# Reshaping a minibinder against a pentapeptide repeat protein

The target, from a pentapeptide repeat-containing protein of Frankia sp. CiP3: LRGADLRRANLTDARLDRADLHGADLRDAVLTGAFLTATALSGADLTGADLTGATVRTVSADGLIARGADLDGIQVIGGTLPGLDLVGASMRGARVTGAGLAGADLTGVDLRGARLVDTDLTGAVLTGSRWSRAGILGGRLGSARDAPELAVAAVAGRDPAQVMPRSASSPQYAVTFSPDATMITSGGDDGTVR

The starting minibinder, 93 residues long: SEERRERLEEISEDAEELAEEAIESGVKSVIFPLEPEDDEDSERPQFLRLDLTDEDFDPEAVAEALRGVASEDEVYRVKQFLRYWNEYRREQQ

A model of the two together, with the target as the first chain:
Amino acid sequence: LRGADLRRANLTDARLDRADLHGADLRDAVLTGAFLTATALSGADLTGADLTGATVRTVSADGLIARGADLDGIQVIGGTLPGLDLVGASMRGARVTGAGLAGADLTGVDLRGARLVDTDLTGAVLTGSRWSRAGILGGRLGSARDAPELAVAAVAGRDPAQVMPRSASSPQYAVTFSPDATMITSGGDDGTVR
Amino acid sequence: SEERRERLEEISEDAEELAEEAIESGVKSVIFPLEPEDDEDSERPQFLRLDLTDEDFDPEAVAEALRGVASEDEVYRVKQFLRYWNEYRREQQ
Repeated sequence: LRGADLRRANLTDARLDRADLHGADLRDAVLTGAFLTATALSGADLTGADLTGATVRTVSADGLIARGADLDGIQVIGGTLPGLDLVGASMRGARVTGAGLAGADLTGVDLRGARLVDTDLTGAVLTGSRWSRAGILGGRLGSARDAPELAVAAVAGRDPAQVMPRSASSPQYAVTFSPDATMITSGGDDGTVR
Repeated sequence: SEERRERLEEISEDAEELAEEAIESGVKSVIFPLEPEDDEDSERPQFLRLDLTDEDFDPEAVAEALRGVASEDEVYRVKQFLRYWNEYRREQQ
């Protein structure tokens, strides 16, 4: 199926495991509930396709385009999709585990409720993306654009017991930017000042 | 109100699930997305990283550090995550 014209094809629940879809035109195709294990997708165009609830396993693809695709509830397990073009896609409730999405373009992507486990987003573009209630477990955001990262750190004061309120807890915490982000004001720095 | 209680329960259940997932996967960090205070579609989402390797976090103290940085719901989510994380981590002993 290399370079096949599959625009608006009905591939609901299709088993596309190991299918050769290199350079295929899948714009506006319906792939709801489809299975794509080790499917060749380099250069394929999924613009506007419906992959709601699909399962994608160990797919490695260069130049995969999925602009405006509906990926709600998709399960992505493994694989490497560098530079994946997801501009304007929907990925509500997506479950992504162990995927390499370095340099992915997530501009305007709806990721509300998504869970990303051990997923590499190094260099991704997150401008305008929505992440309410999402979770990133062990993921990497290094050098991701428009993704300022905050960290919780113990206050490094030399005299925390002297300036700390009579709290029974450990050292006060402060919220700071990660090493690759701009500093912001922390709430815990006044614990070391009179 | 009953709507607020239901919302907080949903957040707590989500936080518990997230903590269980963190334990099961053996990850060393969790990153919580934070919504902008003005609630418009932000062009720059913020993310809070918790390094899980070396600390028993005090959930109340962390929640206090987040005040003014995150919404009340987001602060509660992180607090509940840390409660469940601390509990499950001790059970792995």

The site combines strands bearing the target's Arg115, Ile136 and Leu137 with loops around Trp131, Arg133 and Leu150. The binder presents two strands, flanked by helices and loops. All structures and binding effects described here are computed, and none is measured.

Each variant is built from, and compared with, the best design so far: the current lead.

## 1. What do Phe47→Tyr and Ala65→Arg do?

Phe47, on the binder's second strand, sits among the target's Leu126, Trp131, Ile136, Leu141, Ala147 and Glu149, its backbone hydrogen-bonded to Pro148 and Leu150. Ala65, in helix 2, touches the target's Tyr173.

Result: Computed binding drops sharply. The binder docks differently, with Tyr47 against the target's Leu150 and Val152, and Arg65 against Phe177. The largely nonpolar pocket may not tolerate a hydroxyl, though either replacement could be responsible.

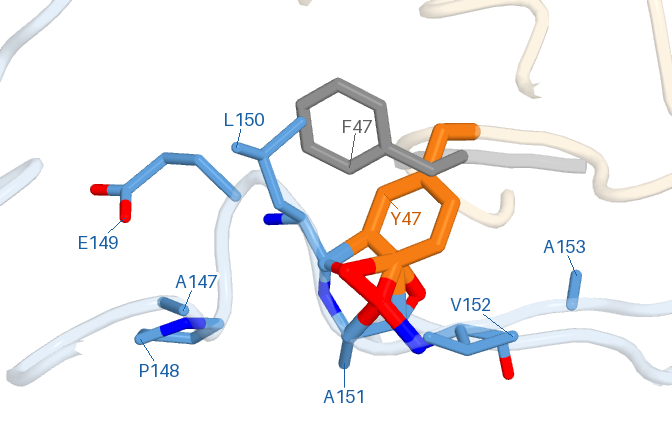
Phe47→Tyr near target residues Ala147 to Ala153, designs superimposed, with the old side chain gray, the new one orange and the target blue. Each close-up shows one of several predicted models, with close polar atoms joined by dashes; the text goes by what most predictions agree on, which may be fewer bonds.

## 2. How do Glu10→Ser, Arg44→Ala, Asp56→Ser and Glu74→Asp fare?

The binder's helical Glu10 and Glu74 have no steady partners. In its loops, Arg44 rests on the target's Asp146 and Asp56 grazes Tyr173.

Result: The variant ranks better and becomes the current lead. Ser10 hydrogen-bonds to the target's Arg133, Ser56 makes a backbone hydrogen bond with Tyr173, and the binder's Gln46 reaches Leu150. Ala44 still touches Asp146, while Asp74 stays free. The added bonds plausibly help.

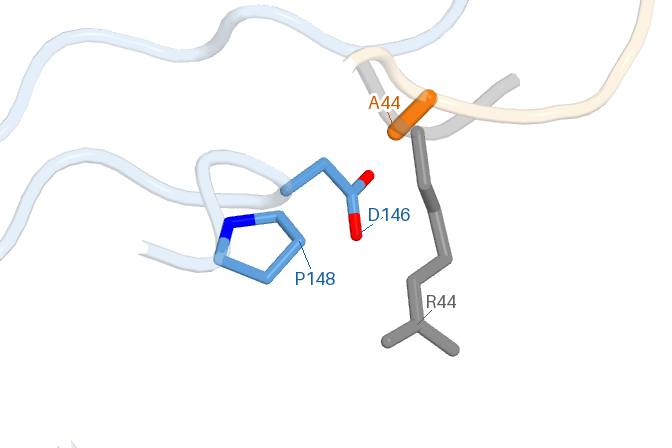
Arg44→Ala beside the target's Asp146 and Pro148.

## 3. What follows from Ala22→Arg and Pro33→Ser?

Ala22, in helix 1, skims the target's Leu137. Pro33, on the first strand, lies against the target's Trp131 and Ala134.

Result: The pair is computed to be highly unfavorable, with no reliable docking. Serine gives up proline's rigid, nonpolar ring, and arginine brings charge near a leucine, so either could be at fault.

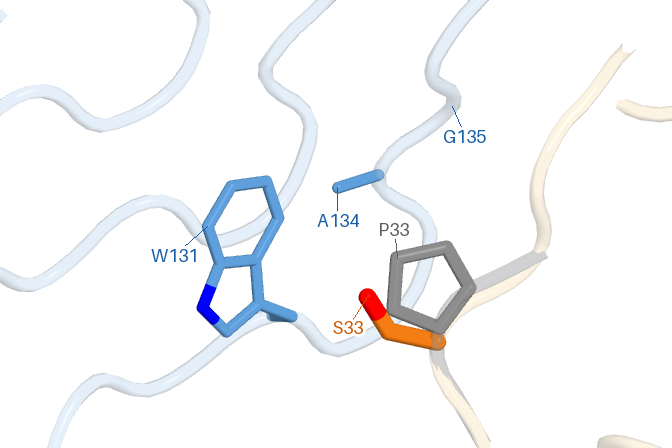
Pro33→Ser overlaid on the lead's pose, with the target's Trp131, Ala134 and Gly135.

## 4. What about Ala22→Phe and Val62→Ile?

Both enlarge nonpolar side chains: Ala22 at the edge of the target's Leu137, and helix 2's Val62 against Val152 and Tyr173.

Result: Computed binding is essentially unchanged, and the lead stays. In a shifted pose, Phe22 meets the target's Leu137 and Ile62 meets Phe177. Packing is lost between the binder's Glu35 and Trp131, and its Leu48 and Leu150, perhaps cancelling any gain.

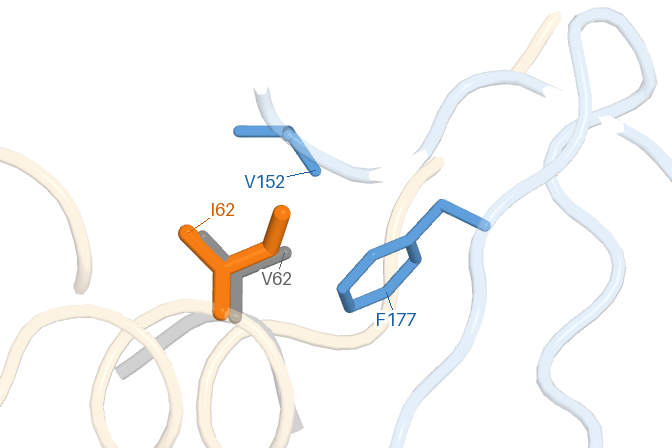
Val62→Ile with the target's Val152 and Phe177, designs superimposed.

## 5. How does Phe47→Tyr combine with Ser56→Ala?

Phe47 fills the pocket by the target's Trp131 and Ile136, while Ser56 bonds to Tyr173.

Result: This variant underperforms badly in silico. The pose shifts, Tyr47 touches only the target's Pro148 and Leu150, and Ala56 has no steady partner. Tyrosine again misses the pocket, which suggests its hydroxyl is the problem.

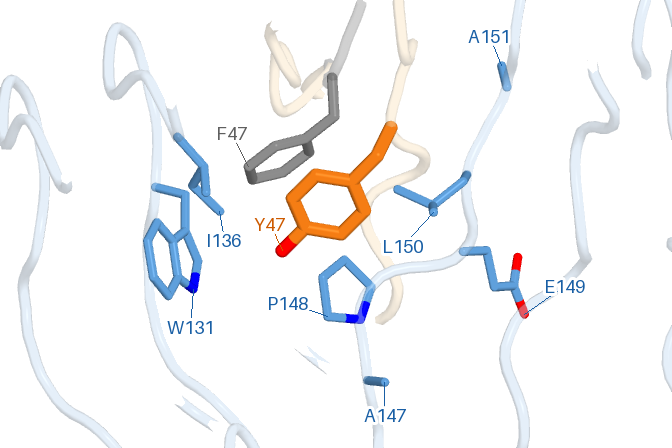
Phe47→Tyr with the target's Trp131, Ile136 and Ala147 to Ala151.

## 6. What comes of Ile11→Asp, Glu21→Tyr, Ser29→Met and Val30→Phe?

In helix 1, Ile11 brushes the target's Arg133 and Glu21 forms a salt bridge with Arg115. On the first strand, Ser29 pairs its backbone with the target's Gly138, and Val30 touches Leu137.

Result: The design ranks far worse and yields no dependable pose. Losing a charge pair while crowding the strand could explain this, but the effects cannot be separated.

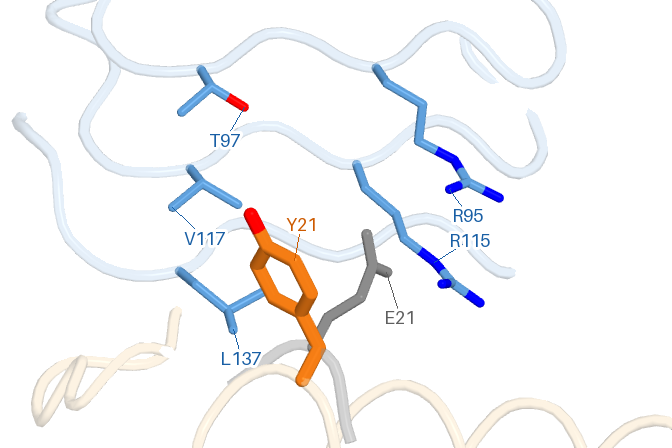
Glu21→Tyr near the target's Arg115, Val117 and Leu137.

## 7. What is the effect of Ser10→Ala and Phe47→Trp?

Ser10 hydrogen-bonds to the target's Arg133, and Phe47 occupies the pocket beside Trp131.

Result: Computed binding goes down. Ala10 loses the bond. Trp47 keeps the target's Trp131, Ile136 and Leu141, but the pose shifts and its backbone pairs with Ala151 instead of Pro148 and Leu150. The larger ring seems to fit only by displacing the strand.

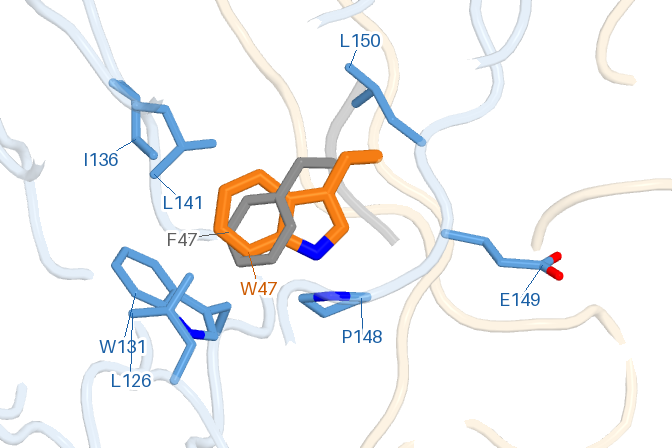
Phe47→Trp among the target's Leu126, Trp131, Ile136 and Leu141.

## 8. Where do Glu17→Arg and Glu35→Tyr leave the design?

Helix 1's Glu17 only grazes the target's Arg115 in the current lead. Glu35, in a loop, hydrogen-bonds to the backbone of the target's Trp131 and Ser132.

Result: The ranking holds about level, so neither replacement is kept. Arg17 finds no steady partner, and Tyr35 still bonds to Trp131. As the pose shifts, the binder's Glu40 gains a salt bridge to Arg112 while its Arg49 loses backbone pairing with Leu150, possibly an even trade.

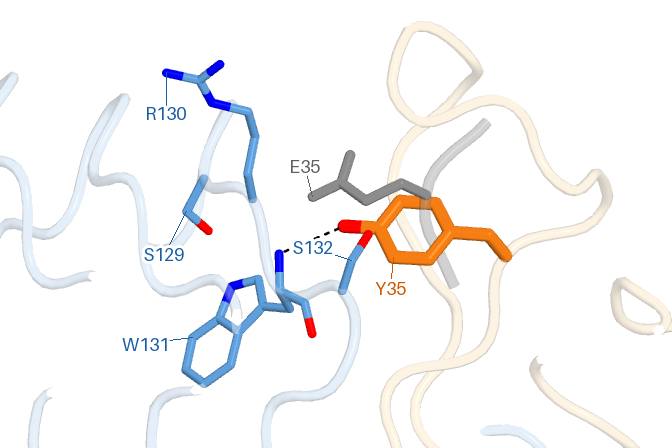
Glu35→Tyr beside target residues Ser129 to Ser132.

## 9. What happens with Leu18→Val and Phe57→Tyr?

Leu18, in helix 1, contacts the target's Arg115 and Leu137. Phe57, in a loop, leans on the target's Val152 and Tyr173.

Result: Computed binding goes up, making this the current lead. Val18 keeps only Leu137, Tyr57 makes just glancing contact, and the binder's Glu21 gains Val117. The smaller valine may let the helix settle, but packing is mostly lost, so the contacts explain little.

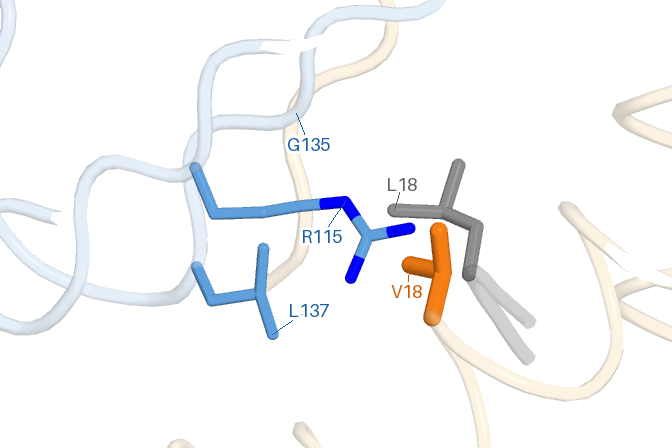
Leu18→Val with the target's Arg115, Gly135 and Leu137.

## 10. How do Phe47→Tyr, Arg49→Val, Tyr57→Leu and Arg77→Tyr play out?

Near the pocket-bound Phe47, Arg49 forms a salt bridge with the target's Glu149. Tyr57 skims Val152 and Tyr173. Helix 3's Arg77 hydrogen-bonds to the backbone of the target's Arg133 and Ala134.

Result: The combination is computed to be strongly unfavorable, and no trustworthy pose emerges. Removing both arginines probably compounds the trouble seen with Tyr47.

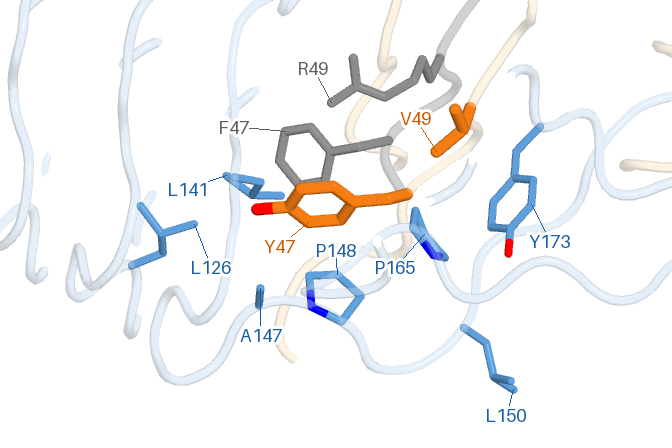
Phe47→Tyr and Arg49→Val with the target's Leu126, Leu141, Pro148 and Leu150.

## 11. What do Val18→Leu and Ser56→Gly bring?

Val18 touches the target's Leu137, and Ser56 has its backbone bond with Tyr173.

Result: The variant ranks worse. Leu18 regains the target's Arg115, the binder's Glu21 leaves Val117, and Gly56 loses its hold. This fits a preference for valine at 18, though a looser glycine loop could equally be the cause.

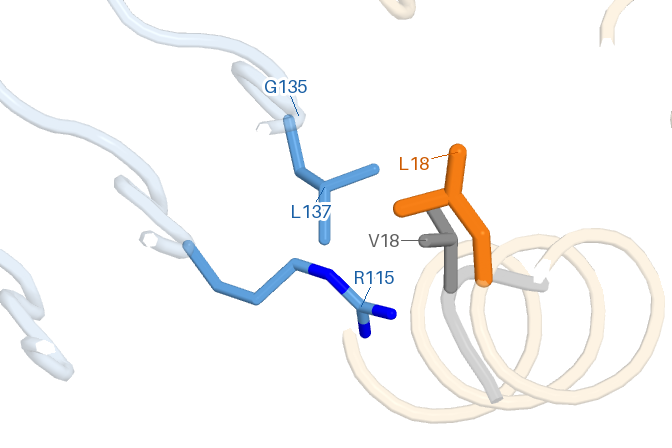
Val18→Leu with the target's Arg115, Gly135 and Leu137.

## 12. How about Phe47→Ile and Leu50→Tyr?

Phe47 sits in the pocket lined by the target's Ile136 and Leu141. Leu50, on the same strand, has no steady contact in the lead.

Result: Computed binding falls steeply. The binder adopts another pose, where Ile47 merely brushes the target's Ala153 and Tyr50 has no partner. Being nonpolar is apparently not enough at 47, where a flat ring may be needed.

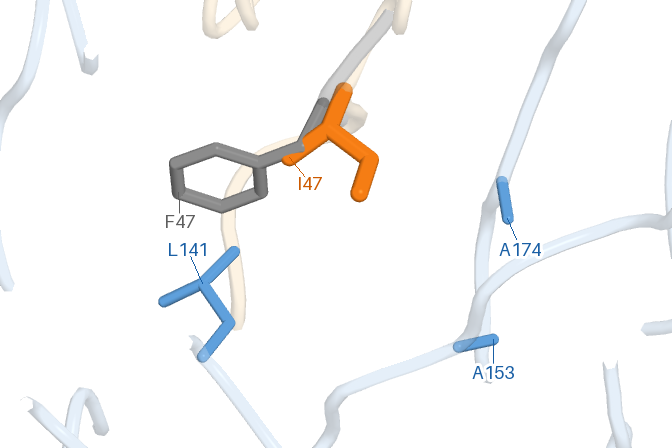
Phe47→Ile with the target's Leu141, Ala153 and Ala174, designs superimposed.

## 13. What results from Phe47→His and Arg77→Ala?

Phe47 nestles against the target's Trp131, while Arg77 bonds to the backbone of Arg133 and Ala134.

Result: In silico, the variant underperforms by a wide margin, with no credible docking. Histidine is smaller and more polar than phenylalanine, and alanine cannot make arginine's side-chain bonds, so both may contribute.

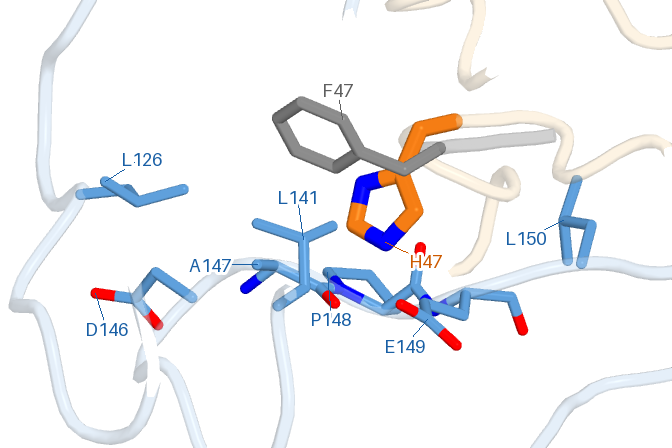
Phe47→His overlaid on the lead's pose, near the target's Leu126, Leu141 and Asp146 to Leu150.

## 14. What changes with Leu48→Gln and Tyr57→Gln?

Leu48, on the second strand, covers the target's Leu150 and Ala151. Tyr57 lightly touches Val152 and Tyr173.

Result: The pair is computed to be unfavorable. The pose slides, putting Gln48 on the target's Val152 and Gln57 on Ala154. Backbone bonds to Leu150 and Tyr173 disappear. Polar glutamine probably suits this greasy stretch poorly.

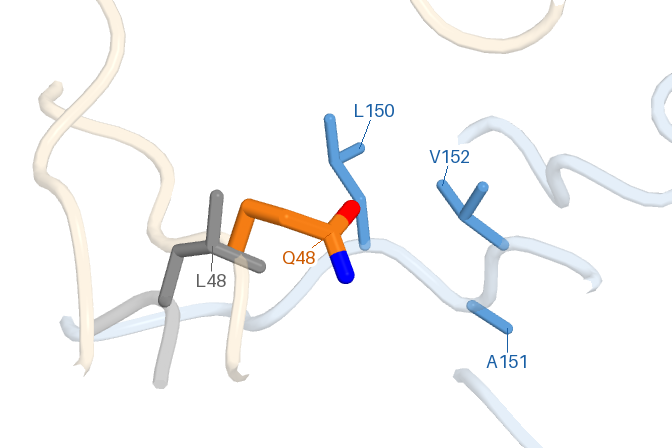
Leu48→Gln beside the target's Leu150, Ala151 and Val152.

## 15. How do Glu35→Asp and Glu43→Arg perform?

Both lie in the loop between the binder's strands. Glu35 bonds to the backbone of the target's Trp131 and Ser132, whereas Glu43 has no steady partner in the lead.

Result: The variant outperforms the current lead in silico and replaces it. Asp35 hydrogen-bonds to Ser132. Arg43 bonds to the backbone of the target's Gly128 and lies along Arg130. These contacts may outweigh the repulsion between the arginines.

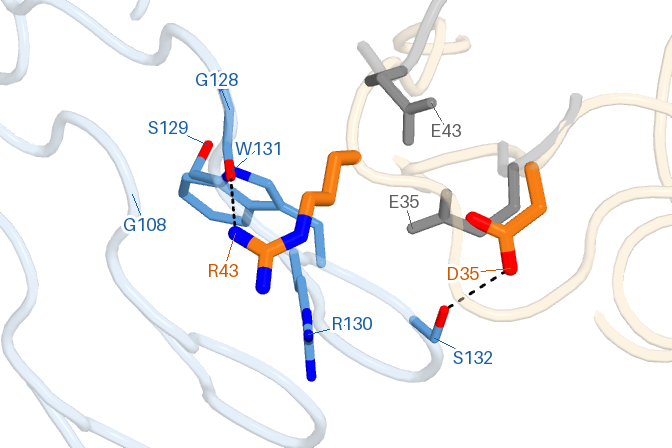
Glu35→Asp and Glu43→Arg near target residues Gly128 to Ser132.

## 16. What do Arg7→Glu and Arg77→Lys do?

Helix 1's Arg7 grazes the target's Arg133. Arg77 rests on that residue and bonds to its backbone and Ala134's, despite the like-charged Arg115 nearby.

Result: It ranks far worse. Glu7 has no steady contact, and Lys77 keeps only the bond to Arg133. Arginine's broad guanidinium group may matter more than its charge, although Glu7 could share the blame.

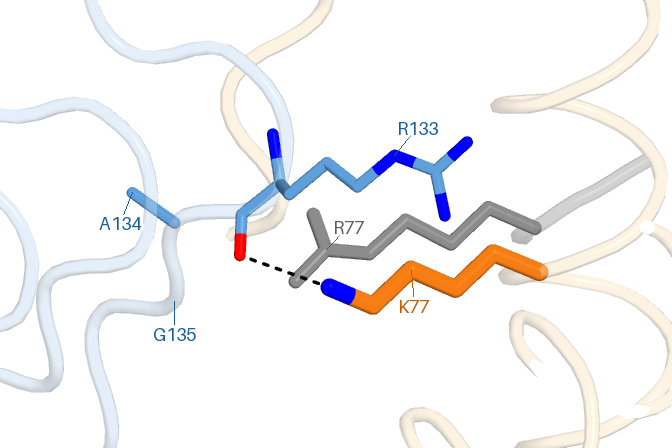
Arg77→Lys with the target's Arg133, Ala134 and Gly135.

## What the target wants

Variant 15 is the best overall, ranking far above the start with a confidently predicted interface. It carries Glu10→Ser, Leu18→Val, Glu35→Asp, Glu43→Arg, Arg44→Ala, Asp56→Ser, Phe57→Tyr and Glu74→Asp.

Its sequence: SEERRERLESISEDAEEVAEEAIESGVKSVIFPLDPEDDEDSRAPQFLRLDLTDESYDPEAVAEALRGVASEDDVYRVKQFLRYWNEYRREQQ

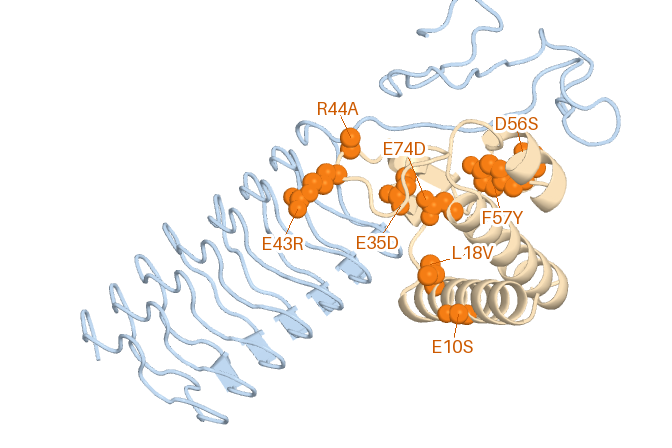
The final complex, target pale blue and binder pale orange, with side chains changed from the start as orange spheres.

Every variant combines replacements, so individual preferences are inferences. Most consistently, the predictions favor Phe47 in the target's Leu126, Trp131, Ile136 and Leu141 pocket, and Arg77 against the backbone of Arg133 and Ala134.

Around these, the favored binder pairs backbone through Ser29, Ile31, Phe47 and Arg49. Nonpolar Val18, Pro33 and Leu48 cover the target's Leu137, Trp131 and Leu150, respectively. Acidic Asp14 and Glu21 meet the target's Arg115, Asp41 meets Arg112, and basic Arg49 meets Glu149. At the rim, Ser10, Asp35 and Arg43 supply hydrogen bonds.

The predictions argue against Tyr, Trp, Ile or His at binder position 47 and against replacing Arg77, even with lysine. More tentatively, they disfavor polar side chains at 33 and 48 and added bulk at 29 and 30.